This site asks a binder to cover a sheet of oily and aromatic side chains while accommodating the acidic and basic residues scattered among them. The target is small ribosomal subunit protein bS6 from unclassified Nitrospinota, and the binder is a nanobody.

Target sequence: MRPYESIFVLKPDLDEKKVDGQIEKVKEFIEKNGGKVITLEKWGKKKLAYIVKKNRFGIYVFIHFESEPALISNLQRNYKLNEDIIRYMTVLYKESAKKAAPEERASSGLQNAEGVTEAEDDMIEGAL

Starting nanobody: QVQLVESGGGSAQPGGSLRLSCAVSGSLEGLRAVGWFRQAPGKQRELVARIFSALGSTNYADSVKGRFTISRDNGWNTVYLQSNSLKPEDSAVYYCNVAKIDLGYLELVDYWGQGTQVTVSS

In silico complex, binder last:
Amino acid sequence: MRPYESIFVLKPDLDEKKVDGQIEKVKEFIEKNGGKVITLEKWGKKKLAYIVKKNRFGIYVFIHFESEPALISNLQRNYKLNEDIIRYMTVLYKESAKKAAPEERASSGLQNAEGVTEAEDDMIEGAL
Amino acid sequence: QVQLVESGGGSAQPGGSLRLSCAVSGSLEGLRAVGWFRQAPGKQRELVARIFSALGSTNYADSVKGRFTISRDNGWNTVYLQSNSLKPEDSAVYYCNVAKIDLGYLELVDYWGQGTQVTVSS
Repeated sequence: MRPYESIFVLKPDLDEKKVDGQIEKVKEFIEKNGGKVITLEKWGKKKLAYIVKKNRFGIYVFIHFESEPALISNLQRNYKLNEDIIRYMTVLYKESAKKAAPEERASSGLQNAEGVTEAEDDMIEGAL
Repeated sequence: QVQLVESGGGSAQPGGSLRLSCAVSGSLEGLRAVGWFRQAPGKQRELVARIFSALGSTNYADSVKGRFTISRDNGWNTVYLQSNSLKPEDSAVYYCNVAKIDLGYLELVDYWGQGTQVTVSS
């Protein structure tokens, strides 16, 4: 079991009930696949740095969970197939900080998780 | 933007102590961790100690376990490194670090201070 942090971003036009429903689906997916949700936080609606799937805003949800590494690829695919999720990212909880300016790792902005191995310094970012 | 200012560096005798401080200002939205790294001449920058925001857990380099203690105030406005039982091998420039997620781009980003020198006599 390894600790992970994941953010998924929902379409901004979902009402609170639909947001809660999506959150529950993600929690259930993690737990049914051998993960353990540690904390979950709703960070609310925020402006995106650029337009994503015709949206200028998104509803941000943060999850800290533990799982086997194999779950991560499945979670990223689950995010990708969900039409209400417009962005997502999953990283190791204890990932080391980089030097000064952020340097793009091979996984940044790339294909979602499917080809990403559990390298110790993984960053998994969802793409449209 | 986040700004970091380190202080408390200086000279020490072997077995001595120093307390490093880092003043943190700016937006902490998306904060993942705050910590201390160090770099000795001719070596790569290495983790010394880190506090993660989600659970408040800590991580220490093996070389400093039991000797160094990281802490912070309630608002994350100041991060401390209590460095006890100092050794000549601890001589380095110590950097404060803030690790965040930039929520607009959804990317990992790091902020660094300018560093404070710690010198332990041999």

All structures and binding outcomes here are computed, not measured. Residues are numbered sequentially along each chain, with no antibody scheme.

At the start, the binder's CDR3 loop lays I101, L106 and L108 over a target patch formed by I7, M89 and V91, while binder L103 and Y105 reach target W43 and Y50, respectively. In CDR1, E29 and R32 form salt bridges with target K46 and E5. In CDR2, F52 and S57 meet target Y93. Each round mutates the best design so far and is compared with it.

Would ordering Y111A give a better binder than the starting design? No, the prediction is an equivalent binder. Neither tyrosine nor alanine at this CDR3 position keeps a stable contact with the target, which may be why the ring is dispensable. The pose shifts, adding hydrogen bonds from binder R32 to the backbone of target Y93 and from binder R50 to target S96, but with no net benefit. The starting design stays.

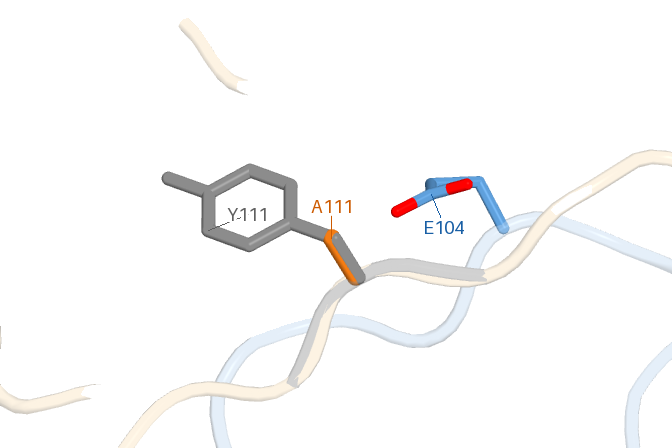
Y111A near target E104, with the old binder laid onto the new pose, the old side chain gray, the new one orange and the target's residues blue. In every panel, a dashed line is a polar contact in that particular model; the discussion ignores those that don't recur across predictions.

Does L55V improve the fit at the interface? No, predicted binding is about unchanged. In CDR2, leucine rests against target I38 and H64, whereas the shorter valine reaches only H64. The contact with I38 seems to count for little, and the mutation is not kept.

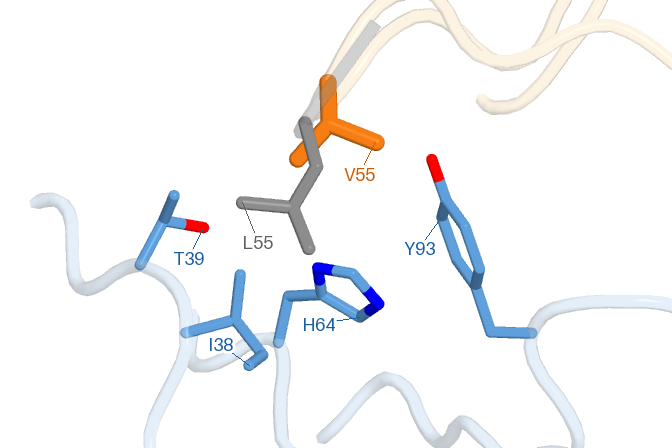
L55V beside target I38, T39, H64 and Y93.

True or false: with V109I, the nanobody no longer binds as well as the best design so far? False; it is predicted to bind about as well. This CDR3 residue has no lasting contact before or after, so the added carbon apparently finds nothing to cover in this pose. The starting design stands.

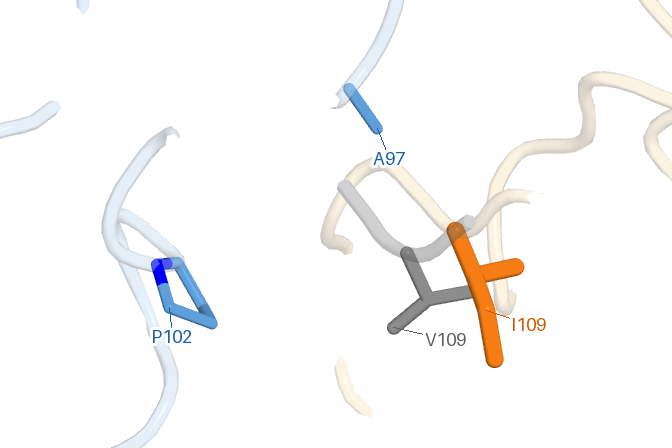
V109I with target A97 and P102.

Would R50L hurt how the binder sticks to the target? Yes, it is predicted to hurt badly. In CDR2, R50 only grazes target K94 and E95, and leucine holds no contact at all. The pose shifts, and binder R32 loses its hydrogen bond to the backbone of target L92. Such light contacts hardly explain so large a loss, though the long, charged arginine may help set the binder's orientation. R50 stays.

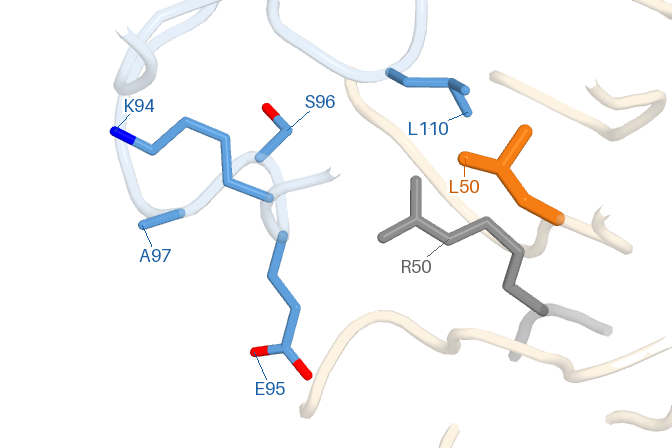
R50L with target K94, E95, S96 and A97.

Would R32Y+L106I+L108E be a better binder to order? No, it is predicted to be far worse, and it is dropped. Beforehand, binder R32 pairs with target E5, L106 nestles among target I7, R87, Y88 and M89, and L108 covers target M89 and V91. The variant cannot be placed reliably, so its contacts are unknown. Losing a salt bridge, reshaping a well-packed leucine and bringing an acid to an oily patch could each contribute.

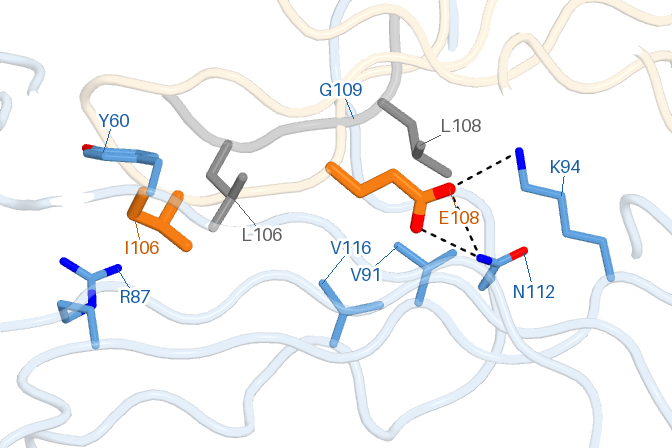
L106I+L108E with target Y60, R87, V91 and K94.

Does E29R+R32I+Y105D make the two surfaces more complementary? No, modelled binding worsens sharply, and no dependable pose emerges. E29R puts a positive charge where the binder pairs with target K46, and R32I removes the partner of target E5. Y105D replaces a ring lying against target A49 and Y50 with a small acid. All are plausible costs that this round cannot separate, and none is kept.

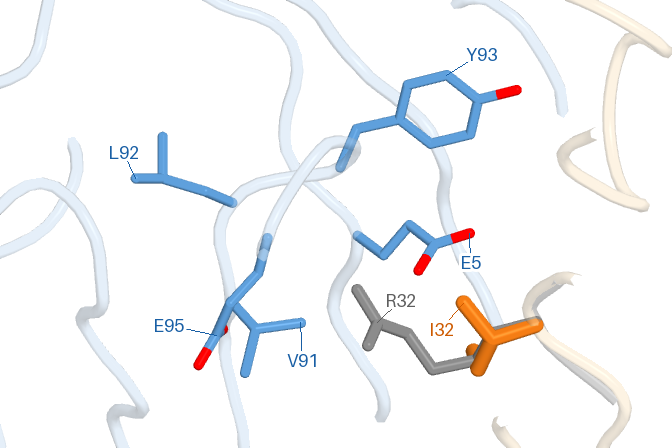
R32I near target E5, V91, L92 and Y93, with the variant laid onto the earlier design's pose.

True or false: F52Y+L55T+V109W weakens binding? False; the computed binding is about the same. Tyrosine at binder position 52 keeps phenylalanine's contacts with target Y93 and K94. The polar T55 trades packing against target I38 and H64 for hydrogen bonds to target Y93, and the bulky W109 reaches target A101. As the pose shifts, binder R32 also bonds to the backbone of target Y93. New contacts need not add up to a gain, and the starting design remains.

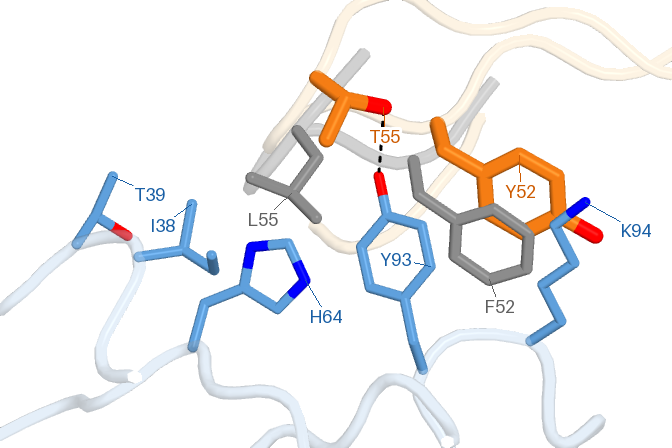
L55T+F52Y among target I38, T39, H64, Y93 and K94.

Would E107R loosen the binder's hold? No, the prediction shows no real effect. The CDR3 glutamate has no regular partner, and arginine merely brushes target M89 in a shifted pose. Reversing the charge is probably tolerated because the side chain is so little engaged. The mutation is set aside.

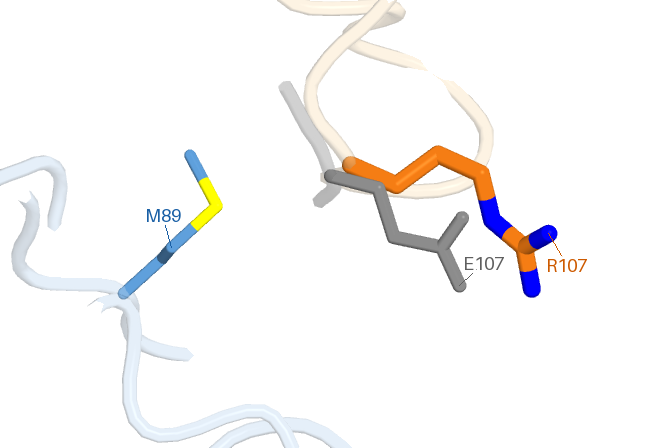
E107R near target M89, with the old binder laid onto the new pose.

Would ordering I101V+L106R+L108E get you a better binder? No, expect a far worse one. These CDR3 positions all start in contact with target M89, and between them they also cover target I7 and V91. The variant has no trustworthy pose and is discarded. Burying charged groups against this nonpolar patch is a likely cost, since they must shed water, although shortening I101 may also matter.

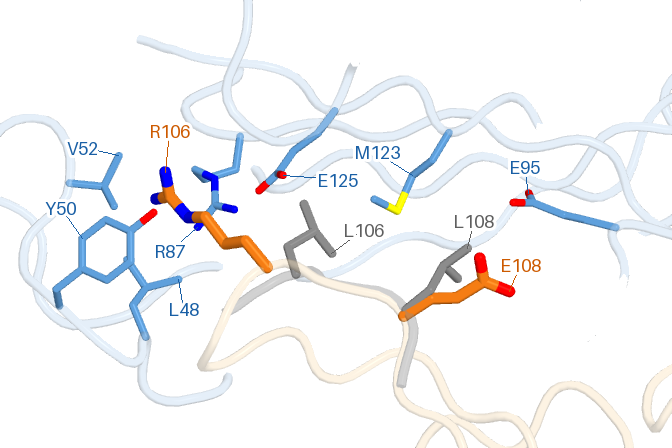
L106R+L108E near target L48, Y50 and R87, with the variant laid onto the earlier design's pose.

Does G30S+L106Q+E107K improve the match with the target? No, predicted binding becomes much worse, with no reliable placement. Originally, G30 in CDR1 only skims target W43, binder E107 is unengaged, and L106 sits against target I7, R87, Y88 and M89. Since position 107 tolerates arginine, the polar glutamine at 106 is a likelier cause than the lysine, but losing the flexible glycine cannot be excluded. The starting design still leads.

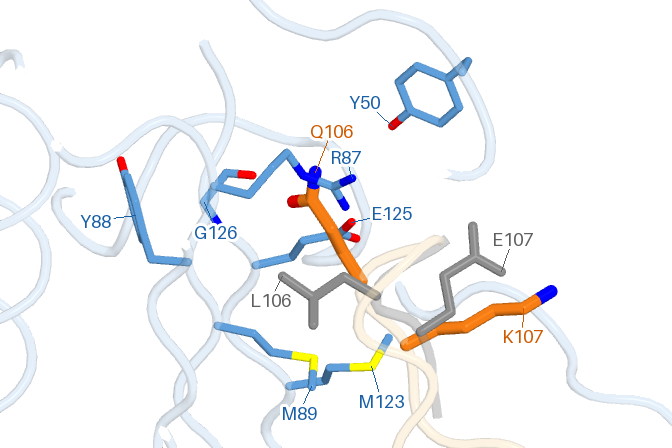
L106Q+E107K near target Y50, R87, Y88 and M89, with the variant laid onto the earlier design's pose.

True or false: with D110L, the nanobody binds less well than the best design so far? False; it is predicted to bind better. The CDR3 aspartate has no stable contact, whereas L110 makes a backbone-to-backbone hydrogen bond with target E104. The side chain's role is presumably indirect: leucine removes a negative charge near target E103 and E104, and suits an extended strand better than aspartate does.

The pose shifts too. Binder R32 settles against target F62, and framework R45 pairs backbones with target A97, though it also nears the like charge of target K99. Binder E29 lets go of target K46, and R32 loses its bond to target L92. D110L is carried forward.

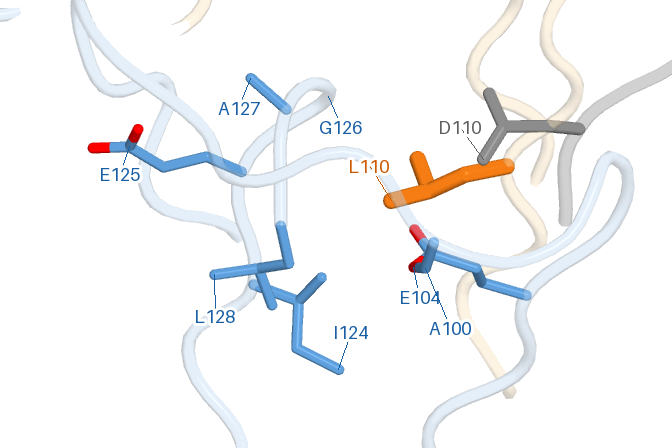
D110L with target A100, E104 and I124 through L128.

Would adding K100L hurt binding? No, it is expected to make no real difference. Neither residue at this CDR3 position holds on to the target. Binder R45 no longer lies close to target K99, but separating those positive charges brings no clear benefit. The design with D110L alone stays in front.

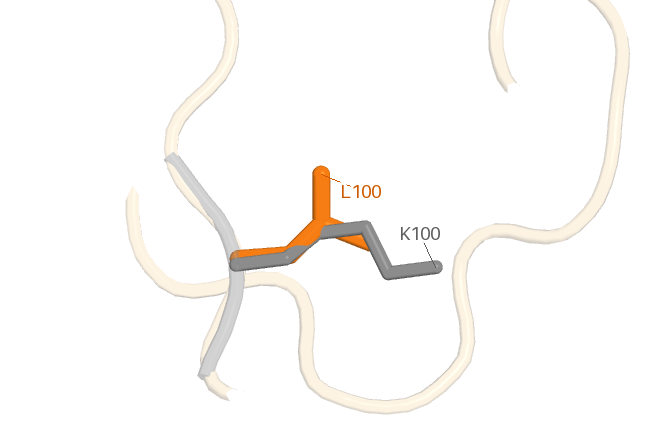
K100L, with no target residue close enough to be drawn.

Would ordering F52Y+Y105R+L110E give a better binder than the current one? No, a worse one is predicted. Binder F52 now touches target P3, H64 and Y93, while tyrosine there meets Y93 and K94. Binder R105 keeps the backbone bond to target R87 but loses the packing on target Y50. E110 loses the bond to target E104, and binder R45 parts from target A97 as the pose shifts and some starting contacts return. This fits the idea that an acid at 110 is unwelcome, although the other mutations may share the blame. None is kept.

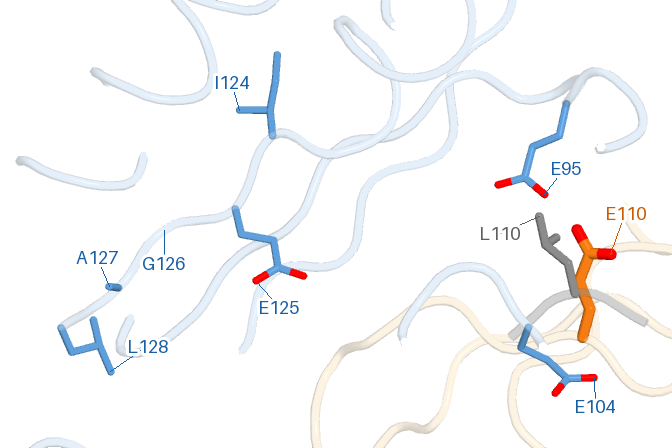
L110E with target E95, E104 and I124 through L128.

Does F52H improve complementarity? No, binding worsens in the model. Phenylalanine spans target P3, H64 and Y93, but histidine retains only Y93. The smaller, more polar ring probably fills this spot less well. Binder R45 again moves away from target K99 without making up the loss, so F52 stays.

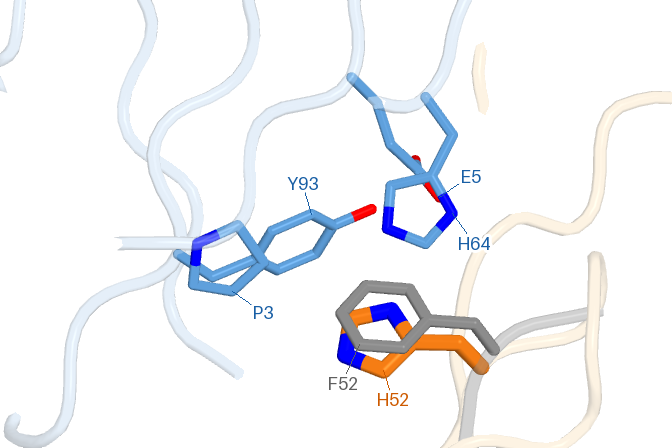
F52H among target P3, E5, H64 and Y93.

True or false: R32H+L55T+G104L binds less well than the best design so far? True, it is predicted to bind far less well, and its pose is unresolved. Before the change, binder R32 engages target E5 and F62, L55 leans on target I38 and T39, and G104 pairs backbones with target A49. Histidine lacks arginine's reach and dependable charge, and leucine may distort a turn that glycine allows. L55T was tolerated in an earlier combination, making it a weaker suspect. The set is rejected.

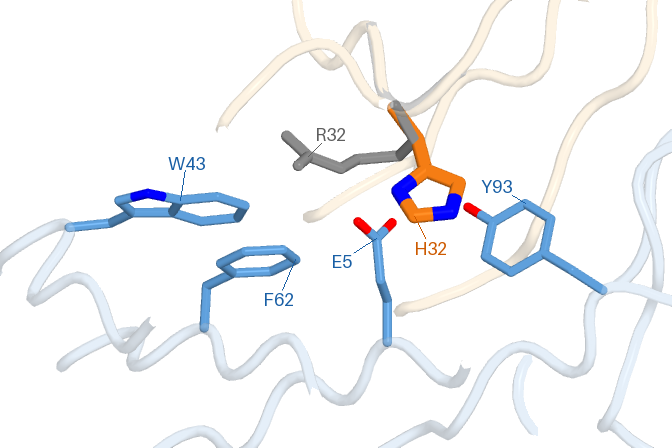
R32H near target E5, W43, F62 and Y93, with the variant laid onto the earlier design's pose.

Would L55V+K100L+V109I hurt how the binder sticks? No, it is actually predicted to help. V55 keeps target T39 and releases I38, L100 stays out of contact like the lysine before it, and I109 lies against target E103 and R105 as valine did. Elsewhere, binder E107 gains packing against target R105, and binder R45 is no longer close to target K99.

Each mutation was neutral alone, but L55V and V109I were tried before D110L, when position 109 had no stable contact. A larger side chain there may pay off only in the newer pose, though no single mutation can be credited. All three are carried forward.

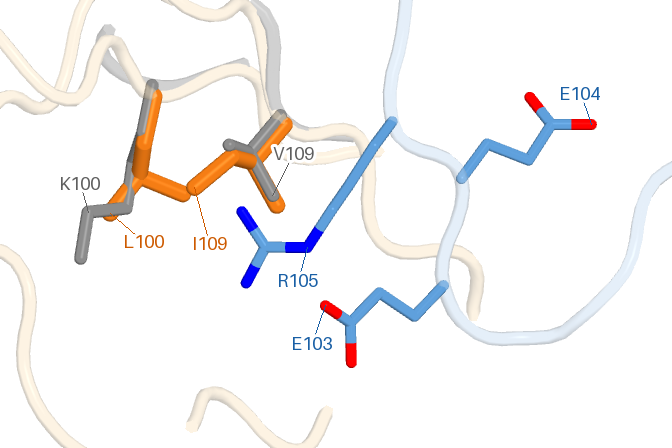
V109I+K100L with target E103, E104 and R105.

Would ordering this design with L110D give a better binder? No, the prediction is a far worse one. Restoring aspartate removes the backbone bond to target E104 and shifts the pose. Binder R32, A33 and R45 lose their contacts with target W43, Y93 and A97, respectively, and the returning salt bridge from binder E29 to target K46 does not compensate. This single reversal shows how strongly the modelled interface depends on position 110, and leucine stays.

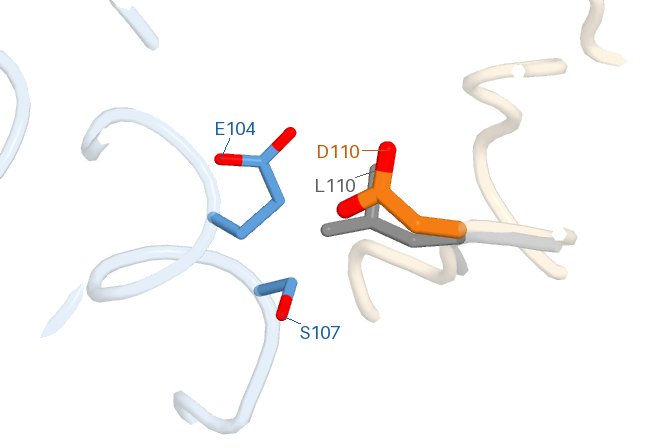
L110D near target E104 and S107, with the old binder laid onto the new pose.

The best design overall carries L55V+K100L+V109I+D110L. It is predicted to bind far better than the starting nanobody, and its interface is modelled with confidence.

Final sequence: QVQLVESGGGSAQPGGSLRLSCAVSGSLEGLRAVGWFRQAPGKQRELVARIFSAVGSTNYADSVKGRFTISRDNGWNTVYLQSNSLKPEDSAVYYCNVALIDLGYLELILYWGQGTQVTVSS

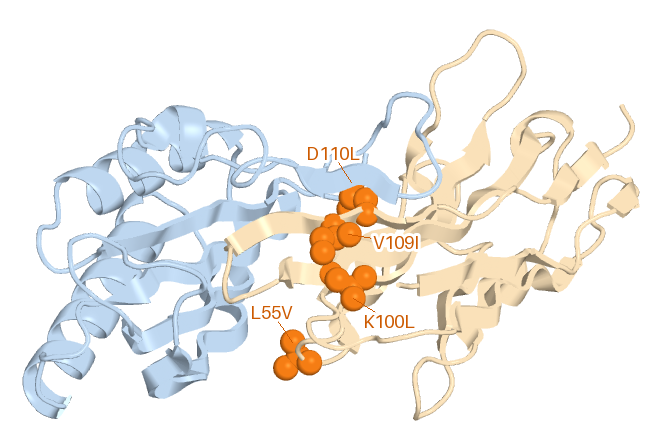
The whole final complex, with the target pale blue, the binder pale orange and the side chains that differ from the start as orange spheres.

Against this target, the predictions favor a CDR3 that combines nonpolar packing with backbone pairing. Binder I101, L106 and L108 cover the patch of target I7, M89 and V91, while L103 and the aromatic Y105 pack on either side of G104, which bonds to target A49. Further along, the backbones of binder L108, L110 and framework W112 pair with target A106, E104 and P102, and binder E107 forms a salt bridge with target R105. The clearest preference is for leucine over an acid at binder position 110.

Outside CDR3, the predictions favor keeping arginine at 50 and a large aromatic ring at 52, both against target Y93. They also support the long R32 against target W43 and F62, although it was only replaced alongside other mutations. Binder positions 55, 100 and 109 are more forgiving. The changes to avoid are an acid at 110, leucine at 50, histidine at 52 and, on the evidence of combined mutations, charged or polar side chains at 106 and 108.